Researcher: The target is a Rieske 2Fe-2S family protein from Pseudomonadota: MAFEDVCKQNLIAEGEVVPCKVGDKEIVIMWADGGEPKAYEARCPHEGVSLGQGDFNGRILYCIAHGWVFDGRCGKSLQPAGWQMKEYPMRVQNGIVQVDITG

The starting design is a 79-residue minibinder: SRAAMARDYKRRLRERRKMAKTEPLTDNDAQIIMSLIGKAFNFALSGGKPDEEIIELAEELEAVMTVVIAEMEAKRAAQ

Here is the predicted structure of the unmutated complex.
């Protein structure tokens, strides 16, 4: 397990999804309204399109490529159902967001 | 409302501009700010005739983009 620095804490906010890279991996940090920020693999499972470019309203993340819809609090797909965005451990240390992409 | 969304984008961009002026940006920091700029720009273009709130948002977009570009250029010059 190895946490790596990603970005300043002030760049993530409730109601937003933001794109980042850690090593070779594209990730998003998604912070649903009323929830907590979580880090996920950015690639949409069907076509590999980045979810960081999707529309996020604080509750629902909409992938622009094929219309997949995800629950912003937990990363579960809602349409089509049955898929889960790959989550990575995330923490904030000294004002810096860190993510562990090992796995 | 559209006006409320414009004020929210303006506030978020202003906060990023302040950060970019006071701290060096990593590549991820810049990417995150540019993503917000892109979303705000698309929002500003998505309505009818721009009102005062949209014009103020466009002014903030210009300001934050200027700061971020300058920071990125400074990083390249230092490499």
């Amino acid at each position: 397990m190895a946490f790596e620095d990603v970005c300043k804490q002030n760049l993530i906010a409730e109601g937003e999804v933001v794109p980042c890279k850690v090593g070779d991996k594209e990730i998003v940090i998604m912070w649903a309204d009323g929830g907590e920020p979580k880090a996920y693999e950015a690639r949409c499972p069907h076509e590999g399109v980045s979810l960081g470019q999707g529309d996020f309203n604080g509750r629902i993340l909409y992938c622009i490529a094929h219309g997949w819809v995800f629950d912003g609090r937990c990363g579960k797909s809602l349409q089509p159902a049955g898929w889960q965005m790959k989550e990575y451990p995330m923490r904030v240390q000294n004002g810096i967001v860190q993510v562990d992409i090992t796995g | 409302s559209r006006a409320a969304m414009a004020r929210d984008y303006k506030r978020r961009l202003r906060e990023r501009r302040k950060m970019a002026k006071t701290e060096p940006l990593t590549d991820n920091d810049a990417q995150i700010i540019m993503s917000l700029i892109g979303k705000a720009f698309n929002f500003a273009l998505s309505g009818g005739k721009p009102d005062e709130e949209i014009i103020e948002l466009a002014e903030e977009l210009e300001a934050v983009m200027t700061v971020v570009i300058a920071e990125m250029e400074a990083k390249r010059a230092a490499q």

How does it sit?

Modeller: Every structure and outcome here is computed, not measured in an assay. The binder's second helix lies against the target's strands. Its Asn28 hydrogen-bonds to the backbone of target Val6 and Lys21, and its Ile32 nestles among target Cys7, Leu11, Val18 and Cys20. Binder Arg16, Met19 and Ile33 also surround Leu11. Salt bridges join binder Glu23 and Asp29 to target Lys8, and binder Arg12 and Arg16 to target Glu16.

Researcher: Should I prioritize N28Q with S35R?

Modeller: No, predicted binding falls sharply. Asn28 holds the target backbone and Ser35 rests on target Pro19, but the variant cannot be placed reliably, so its contacts cannot tell us which replacement is responsible.

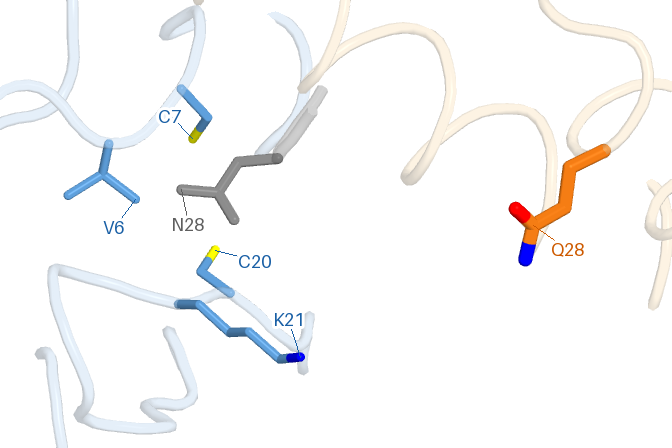
N28Q laid onto the earlier pose, with the old side chain gray, the new one orange, and target Val6, Cys7, Cys20 and Lys21 blue. The close-ups each come from a single predicted structure, whose polar contacts are dashed; the discussion ignores those that don't recur across predictions.

Researcher: What would you expect from R16Y with S35R?

Modeller: Expect stronger binding; this becomes the incumbent. In the first helix, Tyr16 stays against target Leu11 and trades the Glu16 salt bridge for a hydrogen bond to target Asn10's backbone. The longer Arg35 keeps the Pro19 contact and reaches the backbone of target Val17 and Gly52. Either replacement could supply the gain, but N28Q now looks the likelier cause of the previous drop.

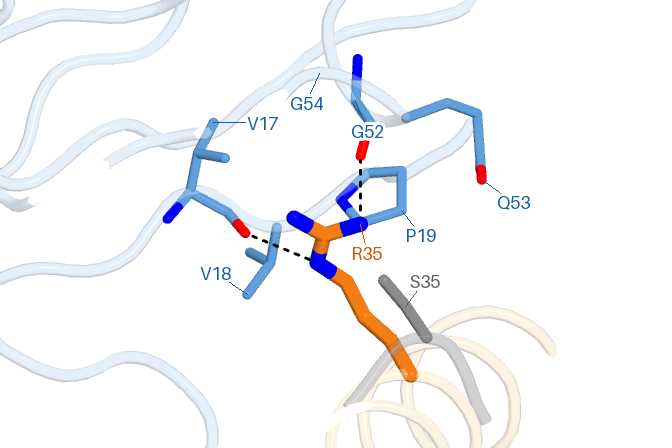
S35R beside target Val17, Pro19 and Gly52.

Researcher: Is I32F a stronger binder, a weaker one, or no change?

Modeller: Weaker, by prediction. Phe32 keeps isoleucine's neighbours and adds target Ile12 and Ile29. The ring may be too bulky for this hydrophobic patch: touching more need not mean fitting better.

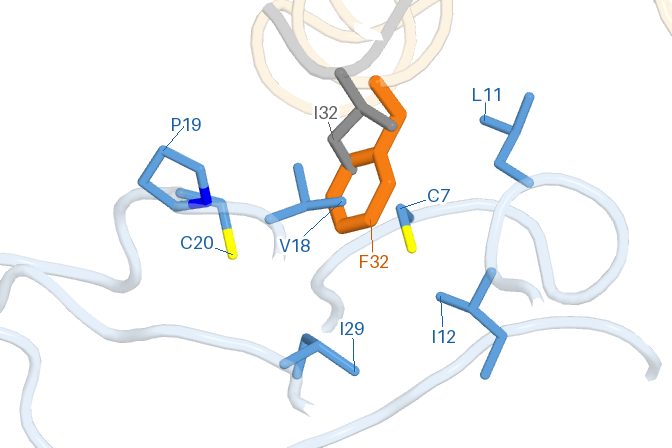
I32F among target Cys7, Leu11, Ile12, Val18, Cys20 and Ile29.

Researcher: Does E23Q deserve priority?

Modeller: Not particularly; predicted binding is about unchanged, and Glu23 stays. Both side chains lie against target Lys8 from the binder's loop, suggesting the negative charge is dispensable.

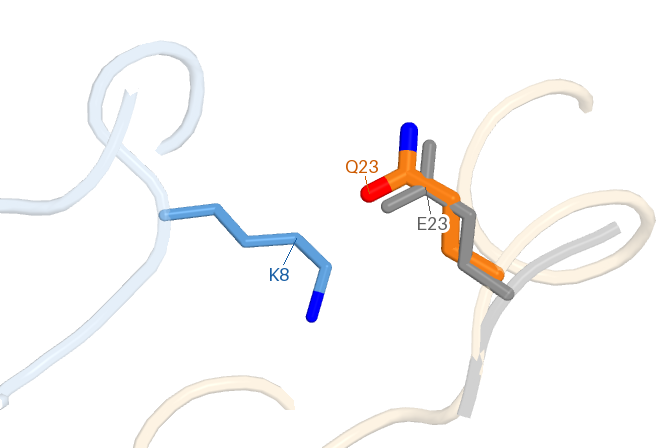
E23Q beside target Lys8.

Researcher: What should happen with M19A?

Modeller: Expect much weaker binding. Met19 spans target Lys8 and Leu11, whereas alanine reaches only Lys8. Binder Ile33 also loses Leu11, and binder Tyr16 and Gln31 lose their hydrogen bonds. Methionine's long nonpolar chain probably helps seat both helices.

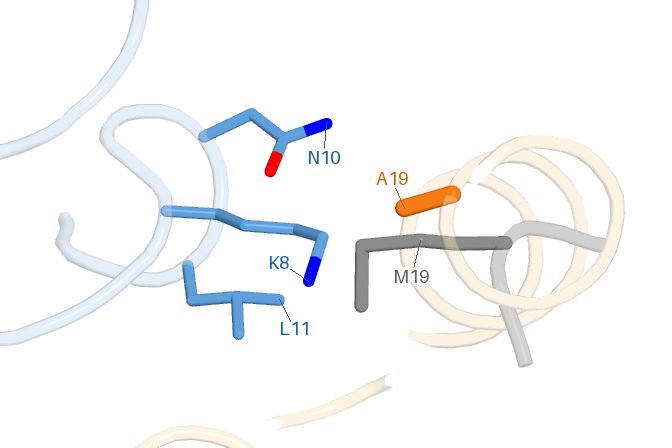
M19A near target Lys8, Asn10 and Leu11.

Researcher: How would you classify L25F with I32L?

Modeller: As a weaker predicted binder. Loop position 25 only grazes target Lys8 either way. Leu32 exchanges target Cys20 for Pro19, while binder Met19 loses target Leu11. The altered branching may shift the fit, though neither replacement is isolated.

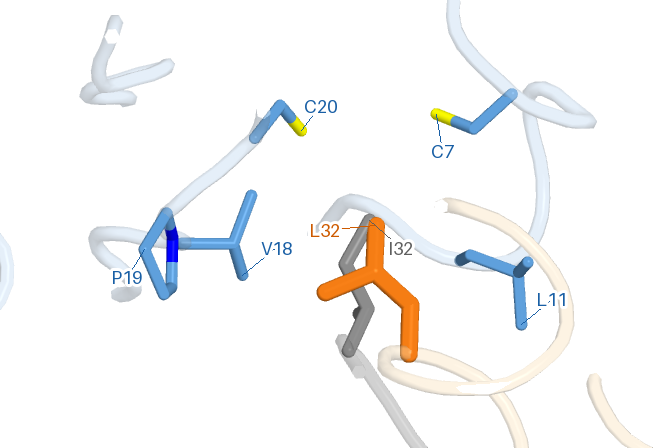
I32L among target Cys7, Leu11, Val18, Pro19 and Cys20.

Researcher: Should I prioritize T26S?

Modeller: Yes, predicted binding rises, making this the incumbent. Serine removes a methyl group from the loop, but both residues merely brush target Val6, so the contacts do not explain the gain.

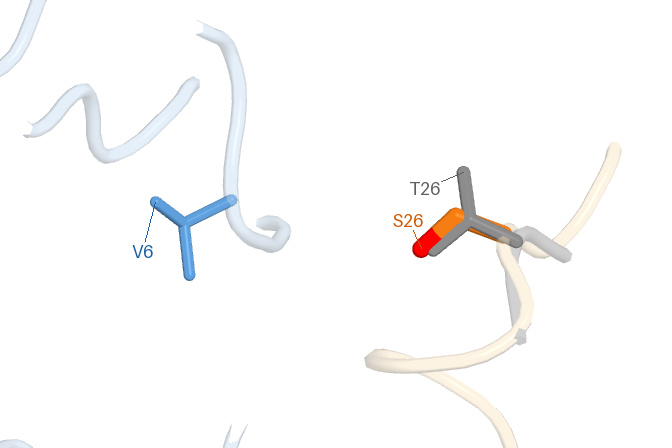
T26S near target Val6.

Researcher: What would you expect from Y16V?

Modeller: Expect roughly unchanged binding, so Tyr16 stays. Valine gives up the hydrogen bond to target Asn10 and most contact with target Leu11, suggesting that tyrosine's interactions bring little net advantage.

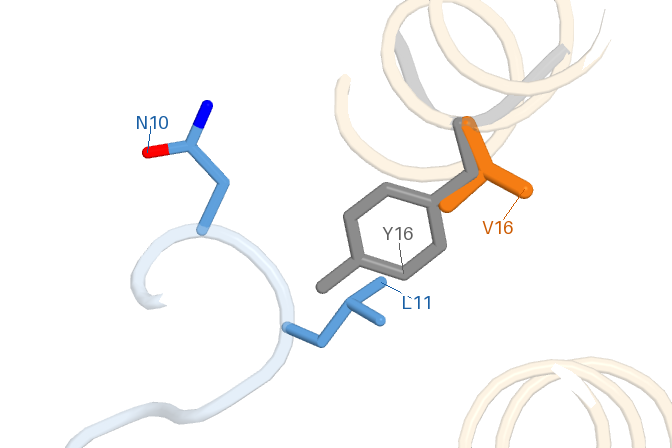
Y16V near target Asn10 and Leu11.

Researcher: Where does N28E fall: stronger, weaker or unchanged?

Modeller: Much weaker, as modelled. Glu28 retains the hydrogen bond to target Lys21's backbone but loses the one to Val6, and binder Gln31 releases target Pro19. Asparagine's amide both donates and accepts hydrogen bonds, while a carboxylate only accepts, which may be part of the cost.

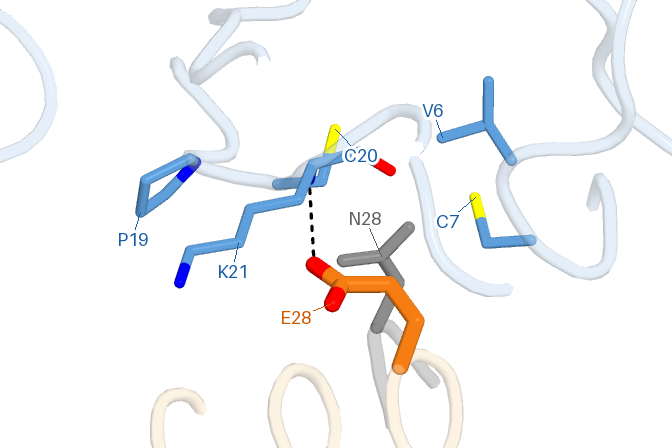
N28E beside target Val6, Cys20 and Lys21.

Researcher: Is N28R worth prioritizing?

Modeller: No, predicted binding drops steeply. No dependable placement emerges, so the new contacts are unknown. Arginine is plausibly too long for the space where asparagine links target Val6 and Lys21.

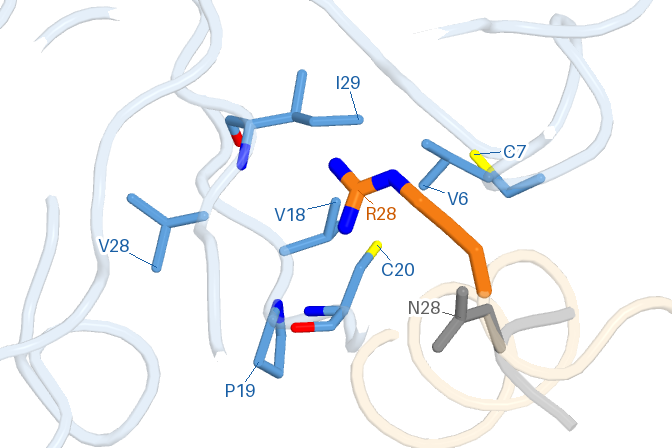
N28R laid onto the earlier pose, near target Val6, Cys7, Val18 and Cys20.

Researcher: What should P24E do?

Modeller: Expect similar binding; the incumbent keeps Pro24. Either residue hydrogen-bonds to target Lys8 through its own backbone, which probably explains why the side chain matters little.

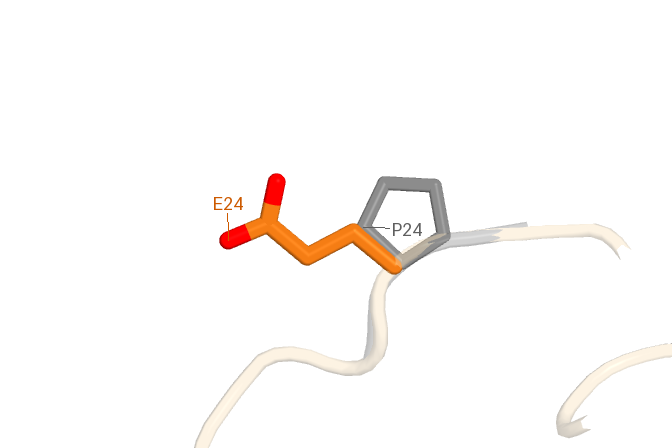
P24E, with no target residue close enough to draw.

Researcher: How would you sort Y16F?

Modeller: A stronger predicted binder, and the new incumbent. Removing the hydroxyl ends the hydrogen bond to target Asn10, but the ring still covers target Leu11, whose backbone gains a bond from binder Arg12. Binder Asp29 loses its salt bridge to target Lys8. A wholly nonpolar ring may simply suit the leucine better.

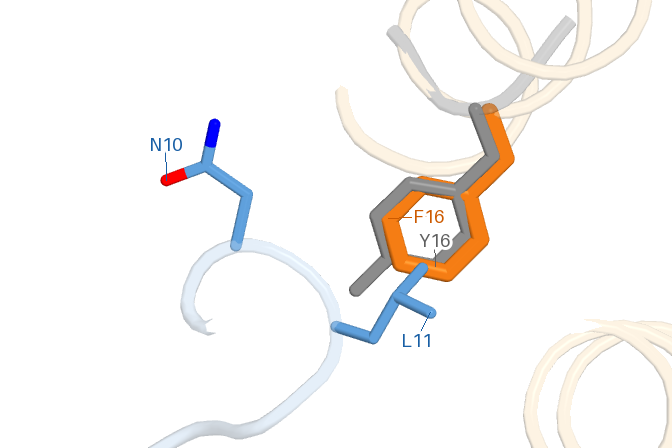
Y16F beside target Asn10 and Leu11.

Researcher: Should I prioritize A30S with A63K?

Modeller: No, computed binding is far weaker. These positions, in the second and third helices, make no lasting target contact before or after. Binder Arg12 loses its bond to target Leu11, but the contacts offer no clear explanation. One or both replacements might disturb the binder's own fold.

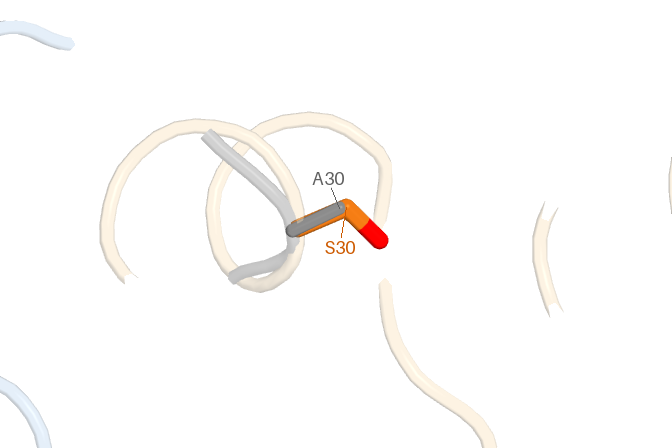
A30S, with no target residue near enough to show.

Researcher: What would you expect from N28F?

Modeller: Expect much weaker binding. Phe28 lies against target Val6, Cys20 and Lys21, but its ring cannot reproduce asparagine's hydrogen bonds to the backbone. Nonpolar contact appears a poor substitute here.

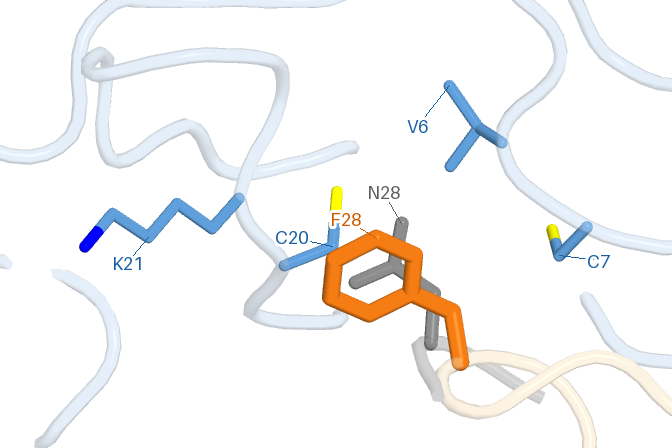
N28F beside target Val6, Cys7, Cys20 and Lys21.

Researcher: Is F16A stronger, weaker or unchanged?

Modeller: Weaker, by prediction. Alanine hardly reaches target Leu11, which the ring covers, and binder Arg12 loses its bond there. Reduced nonpolar cover is a plausible cause, although valine's tie with tyrosine suggests size is not the whole story.

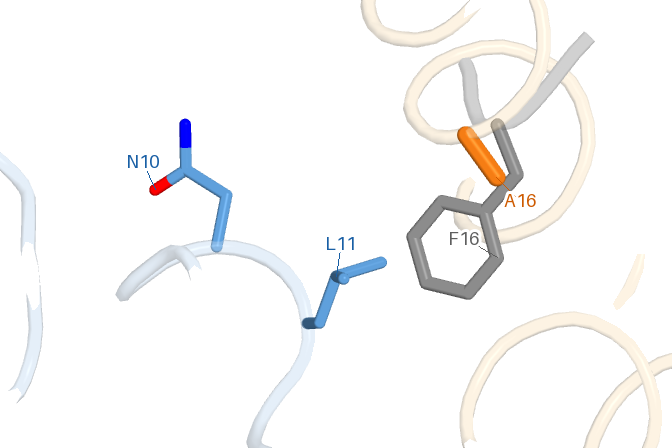
F16A near target Asn10 and Leu11.

Researcher: Does D29M with Q31V deserve priority?

Modeller: No, predicted binding falls a long way. Met29 touches target Cys7, Lys8 and Leu11 but lacks aspartate's hydrogen bond to the Lys8 backbone. Val31 likewise lacks glutamine's bond to target Pro19, and binder Glu23 and Pro24 lose contacts with Lys8. Lost polar anchoring probably matters, though the replacements' shares cannot be separated.

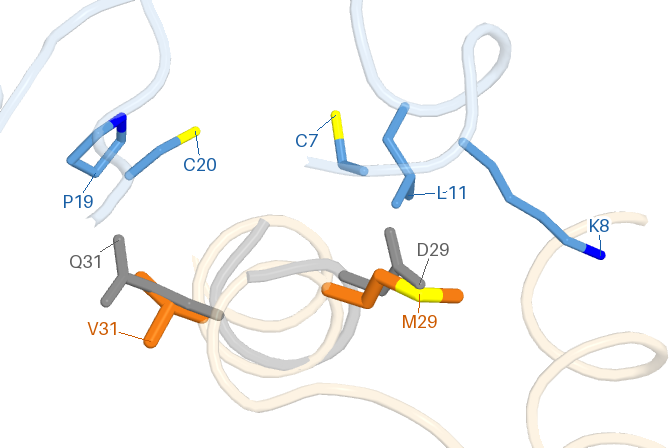
D29M and Q31V near target Cys7, Lys8, Leu11 and Pro19.

Researcher: What should happen with T66I?

Modeller: Expect about the same binding, so Thr66 stays. Neither side chain keeps any contact with the target from this spot in the third helix.

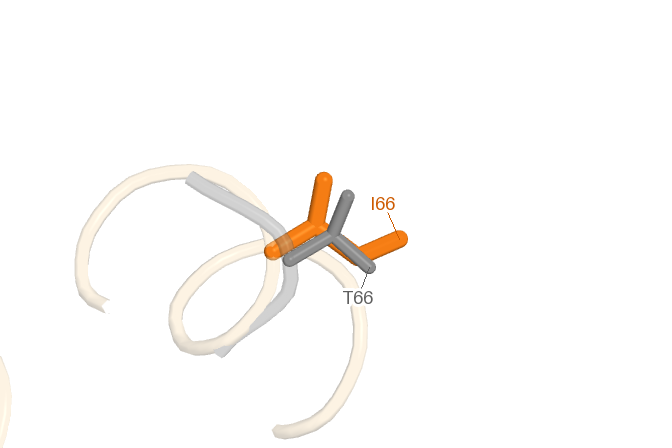
T66I, with no target residue close enough to draw.

Researcher: Which design comes out best overall?

Modeller: The incumbent carrying R16F, T26S and S35R, predicted to bind far better than the start, with a confidently modelled interface: SRAAMARDYKRRLREFRKMAKTEPLSDNDAQIIMRLIGKAFNFALSGGKPDEEIIELAEELEAVMTVVIAEMEAKRAAQ

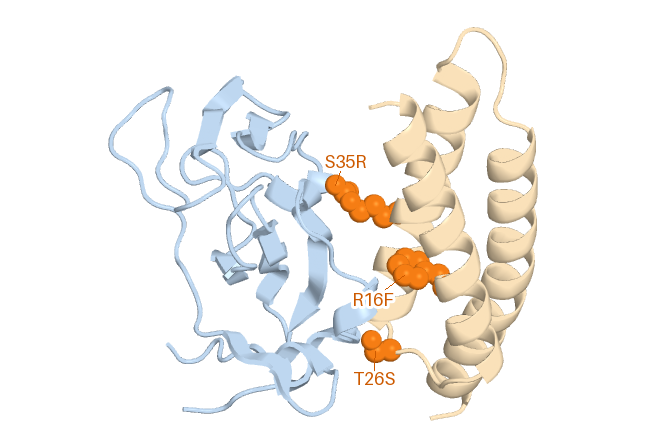
The final complex, with the target pale blue, the binder pale orange and side chains that differ from the start as orange spheres.

Researcher: What does this target want from a binder?

Modeller: The predictions favor well-fitted nonpolar side chains around target Leu11: an aromatic Phe16, a long Met19 and a branched Ile32, with Ile33 alongside. They also favor hydrogen bonds to the target's backbone, most clearly from the short amide of binder Asn28 to target Val6 and Lys21. Binder Asp29, Gln31 and Arg35 extend that network, though their evidence comes from paired replacements. In the binder's loop, serine is preferred to threonine at 26, while 23 and 24 tolerate the replacements tried.

The predictions argue against longer or bulkier side chains at binder position 28, phenylalanine at 32, alanine at 16 or 19, and making 29 and 31 nonpolar together. They also favor leaving the binder's Ala30 and Ala63 pair intact, even though neither holds the target directly.